Changing a nanobody against the flagellar chaperone FliS

The target is FliS from Rickettsiales, a flagellar export chaperone. The site is almost entirely helical and mixes charged side chains with exposed hydrophobic ones. The binder is a nanobody (VHH) of 115 residues.

Target sequence: MNPLEKYKSTTAYTSSTQNQLIFIFDEILKLLYSAKKAMNEKNQESKFRILSRIIEVLYTLKMGVNQDFNQSSNQTIDIFYGATIYKLENINIKGEDPEELKPIIDAISEIRQALIKEVA

Starting nanobody: QVQLQESGGGLVQAGGSLRLSCAASGSIPGISVMTWYRQAPGKQREWVATMLRNGYIFYASSVEGRFTLSRDNAKNTVYLQMNSLKPEDTAVYYCNLLTYLNDYWGQGTQVTVSS

Modelled complex:
């Protein structure tokens, strides 16, 4: 079972959930760099497919925000997912500069590092 | 699991029209990214058009102005209206559904445009 399927089946926030999120964020980062490459190459089809994949993953993570999280943690990550989706949708529709992805890459990287420290 | 079924292909004369349908069934997570591709014999698969999750649509330059994507959310079906068809549009047309997990493909529907 891949990490996103495991995440969807989990009903409570646990250290296993944190490990699944770390893996999913690593995959999102790989996709973001691939999208940056597609935009550099002006490959519109690849851009649409890759960014859309990231957006669908983020929607799934957002739907899976577990209510057993303390309330402020759930609000913070939910707002982050929504804001990131909004930015990516705009880039997917009208973005031409691959550097528009850098703030998103940086934000995902920071959260991933925070999750790693928390598990460690 | 999602299953896709294309329909609406057939034989049509040049200048004619066809409407292809792609119906999604199974455990459908709601509206996702739907793409049409086509493949003529001996050629590589060609991107035709994509409808994003938010309904925004992009077309390949070879079909822009002639083909129109639309969606019926109640039926989980995407339509490709093909007008002003040319012999070079002859191909098997495939629909693709992109989810967070997988790409799903239909079996394809043949479109043949005679001169």
């Amino acid at each position: 079972m891949n990490p996103l399927e495991k995440y969807k089946s989990t009903t409570a926030y646990t250290s296993s959930t944190q490990n699944q999120l770390i893996f999913i964020f690593d995959e999102i980062l790989k996709l973001l760099y691939s999208a940056k490459k597609a935009m550099n190459e002006k490959n519109q089809e690849s851009k649409f497919r890759i960014l859309s994949r990231i957006i669908e993953v983020l929607y799934t993570l957002k739907m899976g925000v577990n209510q057993d999280f303390n309330q402020s943690s759930n609000q913070t990550i939910d707002i982050f997912y929504g804001a990131t989706i909004y930015k990516l949708e705009n880039i997917n529709i009208k973005g031409e500069d691959p550097e528009e992805l850098k703030p998103i890459i940086d934000a995902i990287s920071e959260i991933r590092q925070a999750l790693i420290k928390e598990v460690a | 699991q999602v299953q896709l079924q294309e329909s609406g292909g057939g034989l049509v004369q040049a200048g004619g029209s066809l409407r292809l349908s792609c119906a999604a069934s199974g455990s459908i997570p709601g509206i996702s990214v739907m793409t049409w591709y086509r493949q003529a014999p001996g050629k590589q698969r060609e991107w035709v058009a994509t409808m994003l999750r938010n309904g925004y649509i992009f077309y390949a330059s070879s079909v822009e102005g002639r083909f129109t994507l639309s969606r019926d959310n109640a039926k989980n079906t995407v339509y490709l209206q093909m007008n002003s068809l040319k012999p070079e549009d002859t191909a098997v047309y495939y629909c693709n559904l992109l989810t967070y997990l997988n790409d799903y493909w239909g079996q394809g529907t043949q479109v043949t445009v005679s001169s």

Residues are numbered sequentially along each chain, not by an antibody scheme. At the start, the nanobody's CDR3 lies against target Arg49, Arg53 and their neighbours. CDR1 touches target Ser52, while CDR2 reaches target Phe48, Glu56, Tyr59, Asn92 and Ile93.

Every statement about binding here comes from a prediction of the interface, so structures and outcomes alike are computed, not measured. Each candidate is made from the best design so far, the baseline, and compared with it.

1. What does Asp103→Ile do in CDR3? Result: It is predicted to weaken binding. Binder Asp103 forms salt bridges with target Arg49 and Arg53, which a hydrophobic isoleucine cannot do. Losing the charge is the likely cause, although the candidate cannot be placed reliably on the target. Asp103 stays.

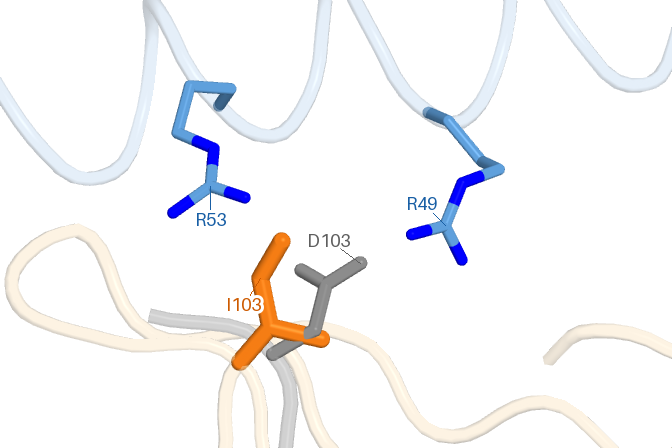
Asp103→Ile, laid onto the earlier pose by target Arg49 and Arg53, with the old side chain gray, the new one orange and target residues blue. In every panel, a dashed line is a polar contact in that particular model; the text follows the consensus of the predictions, so the two can differ.

2. How does Asp103→Glu compare? Result: The change is predicted to be harmless, but brings no gain. The longer acid keeps the salt bridge to target Arg49 and loses the one to Arg53. Binder Leu98 also leaves target Ser52, and binder Thr99 loses its backbone hydrogen bond to target Arg53. Negative charge seems to matter more here than exact reach. The baseline is unchanged.

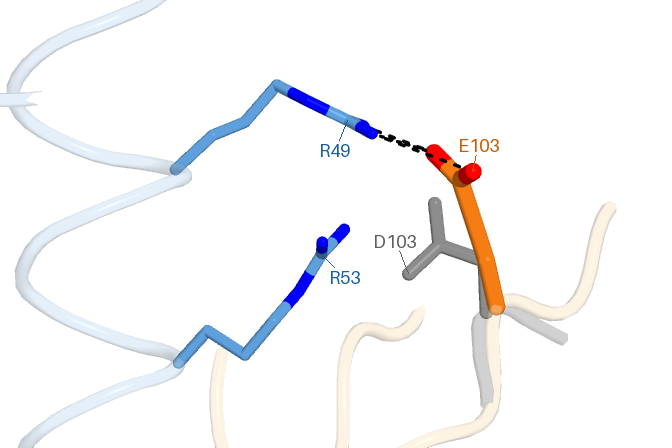
Asp103→Glu beside target Arg49 and Arg53.

3. What follows from Tyr56→Lys in CDR2? Result: Predicted affinity increases. Both side chains rest against target Ile93, so the contacts do not explain the gain. One possibility is that lysine's carbon chain preserves the packing while its charge suits nearby target Glu89. Lys56 joins the baseline.

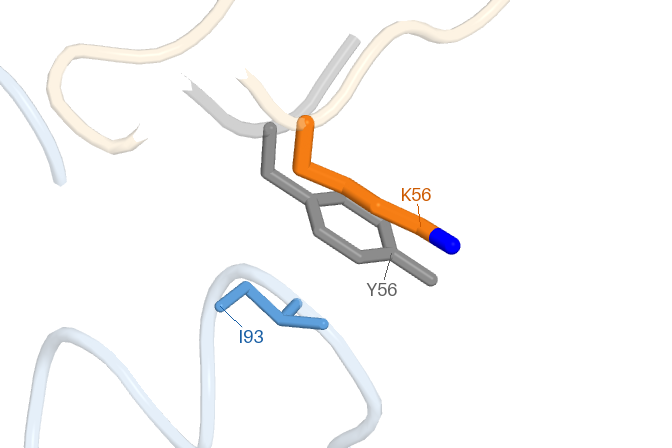
Tyr56→Lys next to target Ile93.

4. How does Leu52→Phe fare, also in CDR2? Result: It is expected to hurt badly. Binder Leu52 only grazes target Phe48, Ser52, Asn92 and Ile93, and with phenylalanine no dependable arrangement of the complex emerges. The rigid ring may lack room among its present neighbours, but there are no contacts to confirm that. Leu52 stays.

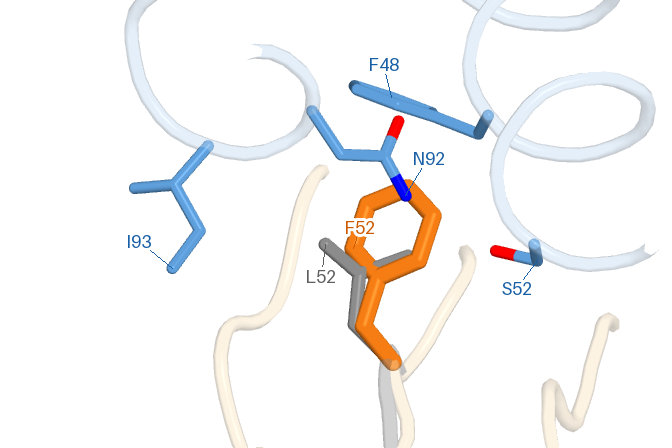
Leu52→Phe, laid onto the earlier pose, among target Phe48, Ser52, Asn92 and Ile93.

5. What happens with Tyr100→Ala in CDR3? Result: The predicted effect is positive. The tyrosine lies against target Leu4, Glu56 and Val57. Alanine keeps the latter two contacts and adds a backbone hydrogen bond to target Arg53, while binder Leu101 takes over at target Leu4. A smaller side chain may let the loop settle more comfortably. Ala100 is carried forward.

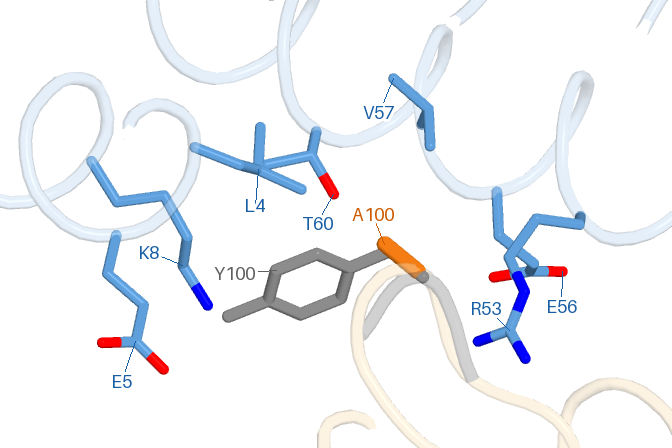
Tyr100→Ala with target Leu4, Arg53, Glu56, Val57 and their neighbours.

6. What does Leu52→Asp do? Result: Predicted affinity decreases. Leucine's light touches on target Ser52, Asn92 and Ile93 give way to no consistent contact. Elsewhere, binder Asn54 gains a hydrogen bond to target Glu89, but binder Arg45 comes close to the like charge of target Arg49. A short acid is probably a poor match for this partly hydrophobic spot. The change is dropped.

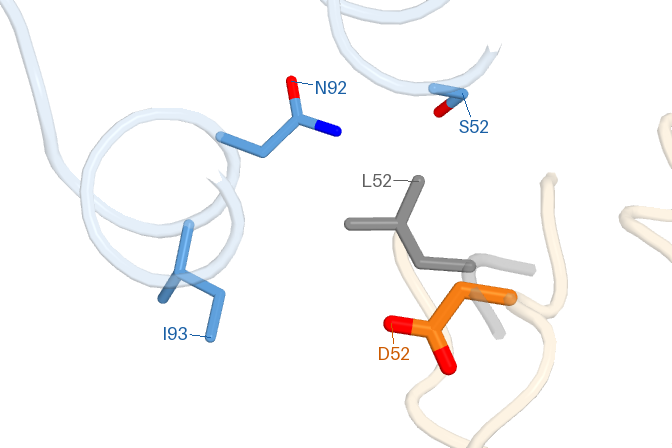
Leu52→Asp near target Ser52, Asn92 and Ile93.

7. What about Leu52→Arg? Result: It is predicted to weaken binding greatly. Arginine makes a hydrogen bond to target Ser52, but binder Val33 shifts from that serine to target Glu56, and binder Tyr37 and Trp47 lose interactions with target Glu45. Binder Leu101 does gain a backbone hydrogen bond to target Arg53. Accommodating the long, charged side chain seems to cost more than the new bonds return, and the baseline stands.

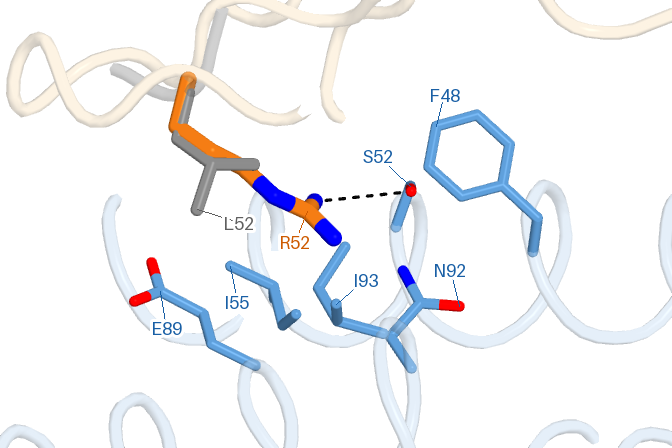
Leu52→Arg, with the old binder laid onto the new pose, among target residues including Ser52, Asn92 and Ile93.

8. How does Phe58→Tyr affect the design in CDR2? Result: The change is predicted to be harmful. Phenylalanine contacts both target Phe48 and Ile93, whereas tyrosine keeps only Ile93. Binder Leu98 also loses its packing against target Arg49. The added hydroxyl may displace the ring from a hydrophobic patch. Phe58 is retained.

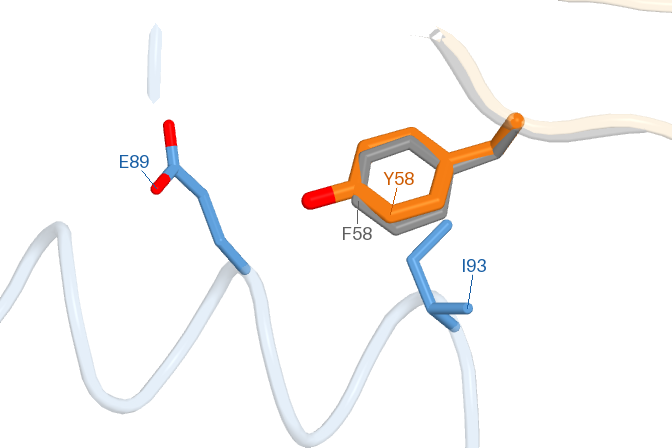
Phe58→Tyr, with the old binder laid onto the new pose, by target Glu89 and Ile93.

9. What comes of Leu98→Ile in CDR3? Result: The predicted effect is negative. Leucine lies across target Arg49, Ser52 and Arg53. Isoleucine misses the serine, and binder Asn102 loses a backbone hydrogen bond to target Arg53. The two side chains are the same size, so branching closer to the backbone is a plausible cause. The baseline keeps Leu98.

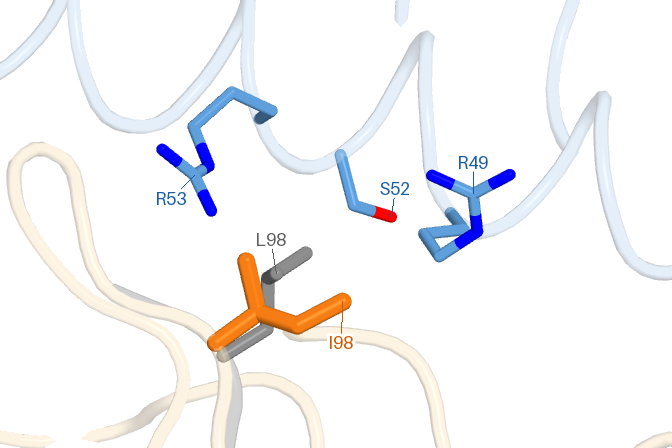
Leu98→Ile with target Arg49, Ser52 and Arg53.

10. What does Arg53→Gly do in the binder's CDR2? Result: Predicted affinity decreases sharply. Binder Arg53 forms a salt bridge with target Glu56 and leans on target Tyr59. Glycine has no side chain for either role and may also loosen the loop, though the candidate's position on the target is too uncertain to check. The arginine stays.

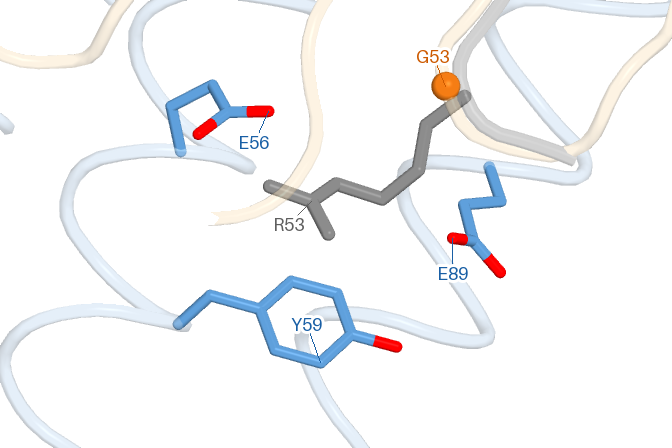
Binder Arg53→Gly with target Glu56, Tyr59 and Glu89.

11. How does Val33→Thr fare in CDR1? Result: It is expected to help. Threonine has nearly the shape of valine, with a hydroxyl in place of one methyl group. It keeps the packing against target Ser52 and adds a hydrogen bond to it, which probably accounts for the gain. Thr33 enters the baseline.

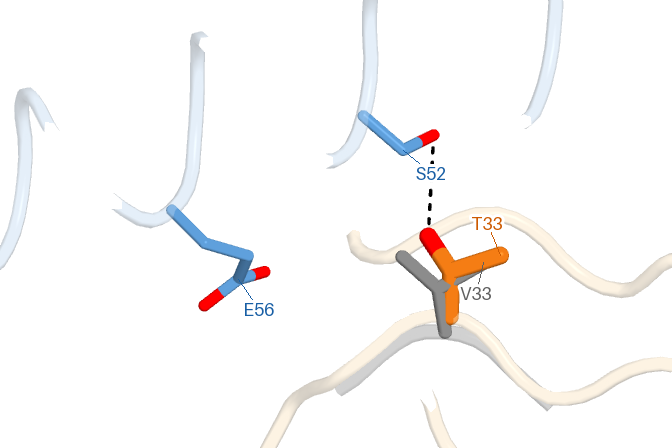
Val33→Thr beside target Ser52 and Glu56.

12. What is the effect of Phe58→Gly/Ala100→Phe/Asn102→Gly, across CDR2 and CDR3? Result: The combination is predicted to be very harmful. Binder Gly58 leaves target Ile93 and only brushes Phe48, and binder Gly102 lacks the earlier backbone hydrogen bond to target Arg53. Binder Phe100 keeps target Val57 and trades Glu56 for Leu4, Lys8 and Thr60. Elsewhere, CDR2 picks up contacts with target Glu89 and Ile93, while binder Leu98 leaves target Arg49. No single change can be blamed, and none is kept.

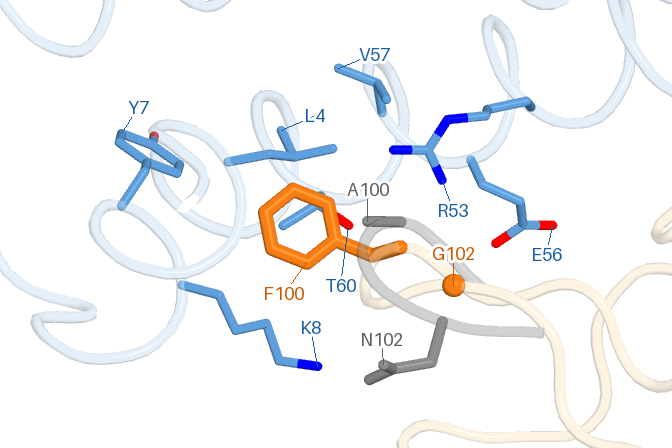
Ala100→Phe/Asn102→Gly, with the old binder laid onto the new pose, near target residues including Leu4, Lys8, Arg53, Val57 and Thr60.

13. What happens with Thr99→Val in CDR3? Result: The predicted effect is strongly negative. Binder Thr99 makes a backbone hydrogen bond to target Arg53, which valine could in principle keep, yet the candidate yields no trustworthy complex. The contacts leave this unexplained, though the hydroxyl may help shape the loop. Thr99 remains.

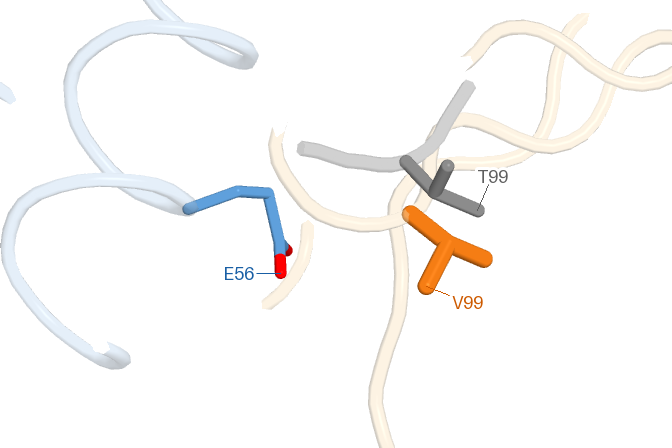
Thr99→Val near target Glu56.

14. What is the effect of Leu52→Phe/Phe58→Gly/Leu98→Met, across CDR2 and CDR3? Result: Together they are predicted to strengthen binding. In this baseline, binder Leu52 contacts target Phe48 and Asn92; Phe52 instead spreads over Ile55, Glu89, Asn92 and Ile93. Binder Gly58 gives up target Phe48 and just skims Ile93, while binder Met98 keeps leucine's partners. Binder Thr33 moves its hydrogen bonding from target Ser52 to Glu56, and target Glu45 exchanges a hydrogen bond with binder Tyr37 for a salt bridge with binder Arg45. Since Phe52 fares poorly in candidate 4, removing the ring at 58 may make room for one at 52. That is an inference, as no change is isolated and the baseline has also moved on. All three are carried forward.

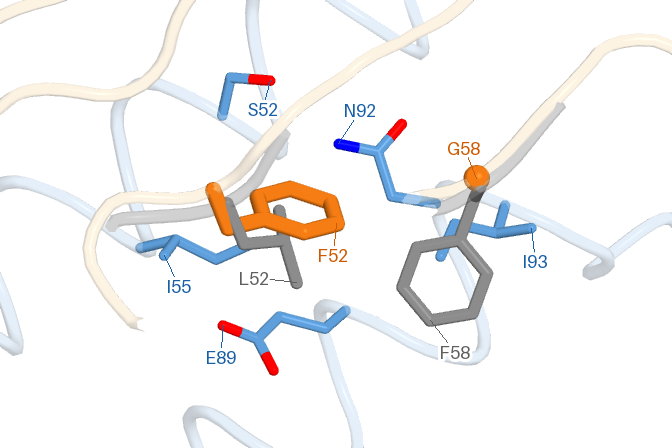
Leu52→Phe/Phe58→Gly, with the old binder laid onto the new pose, by target Ser52, Ile55, Glu89, Asn92 and Ile93.

15. How does Phe52→Met compare? Result: Predicted affinity decreases steeply. Methionine still reaches target Asn92 and Ile93, but not Ile55 or Glu89. Despite some new packing nearby, binder Arg45 loses its salt bridge, binder Trp47 leaves target Ile93, and binder Asn54 loses a hydrogen bond to target Tyr59. A flexible hydrophobic chain apparently cannot replace the broad ring here. Phe52 stays.

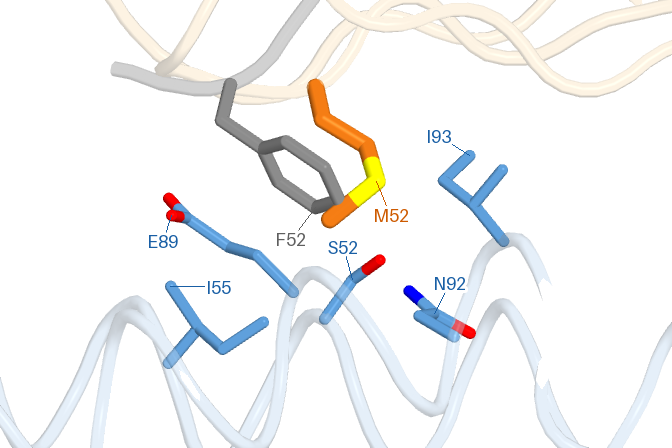
Phe52→Met among target Ser52, Ile55, Glu89, Asn92 and Ile93.

16. What follows from Arg53→Phe/Thr99→Ile/Leu101→Tyr in the binder's CDR2 and CDR3? Result: The set is expected to hurt severely. In the baseline, binder Arg53 pairs with target Glu56, Thr99 lightly touches target Arg53 and Glu56, and Leu101 rests on target Leu4 and Glu5. The new contacts cannot be modelled with confidence. Candidates 10 and 13 make the first two changes plausible causes, while the effect of Tyr101 is unknown. The baseline holds.

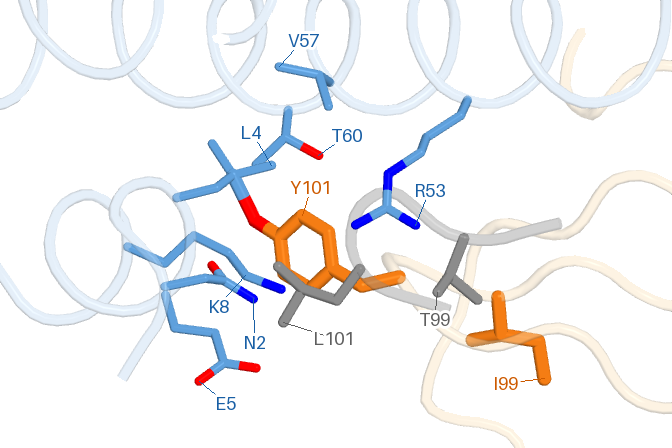
Leu101→Tyr/Thr99→Ile with target Leu4, Glu5, Arg53 and surrounding residues.

17. What does Phe52→Glu do? Result: It is predicted to weaken binding by a wide margin. Glutamate forms hydrogen bonds to target Ser52 and Asn92 but gives up the ring's packing. Binder Trp47 shifts from target Ile93 to Gln44 and Glu45, and binder Asn54 leaves target Tyr59. As with aspartate and arginine, charge seems a poor substitute for hydrophobic contact at this position. The change is not kept.

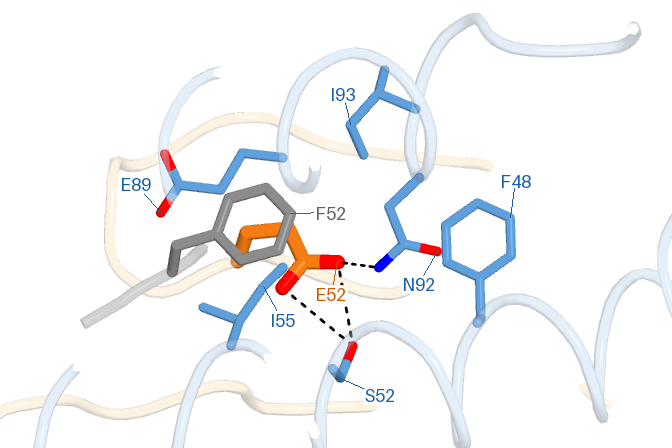
Phe52→Glu among target Phe48, Ser52, Ile55, Glu89, Asn92 and Ile93.

The best design overall is candidate 14, which carries Val33→Thr/Leu52→Phe/Tyr56→Lys/Phe58→Gly/Leu98→Met/Tyr100→Ala. It is predicted to bind far better than the start, and its interface is modelled with confidence.

Final nanobody: QVQLQESGGGLVQAGGSLRLSCAASGSIPGISTMTWYRQAPGKQREWVATMFRNGKIGYASSVEGRFTLSRDNAKNTVYLQMNSLKPEDTAVYYCNLMTALNDYWGQGTQVTVSS

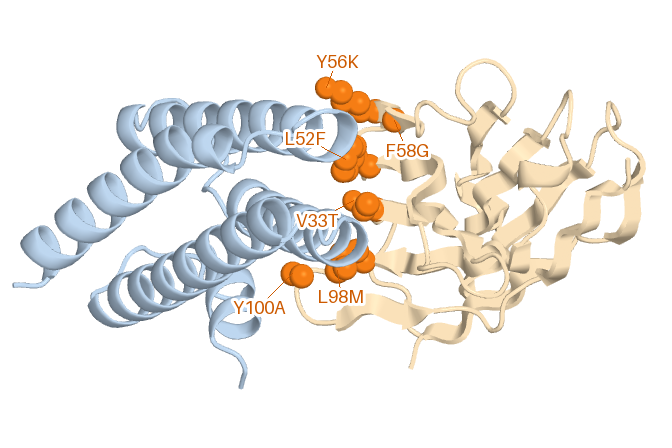
The whole final complex, with the target pale blue, the binder pale orange and side chains that differ from the start as orange spheres.

So what does FliS want from a binder? The predictions favor matched charges at two places: an acid at binder position 103 facing target Arg49, and an arginine at binder position 53 facing target Glu56 and Tyr59. They also favor threonine at binder position 33, which can hydrogen-bond to target Ser52 or Glu56, and lysine at binder position 56, which ends up against target Glu89, Asn90 and Ile93.

Around target Ile55 and Ile93, the predictions favor hydrophobic cover, best supplied by binder Phe52 in the company of Gly58 and Met98, with framework Trp47 over target Phe48 and Ile93. In CDR3, they favor leucine or methionine at 98 across target Arg49, Ser52 and Arg53, followed by threonine at 99 and a small alanine at 100.

The changes they count against are a charge at binder position 52, methionine in place of its ring, or Phe52 introduced alone beside Phe58. They also disfavor tyrosine at 58, isoleucine at 98, valine at 99, and removal of the charge at binder position 53 or 103.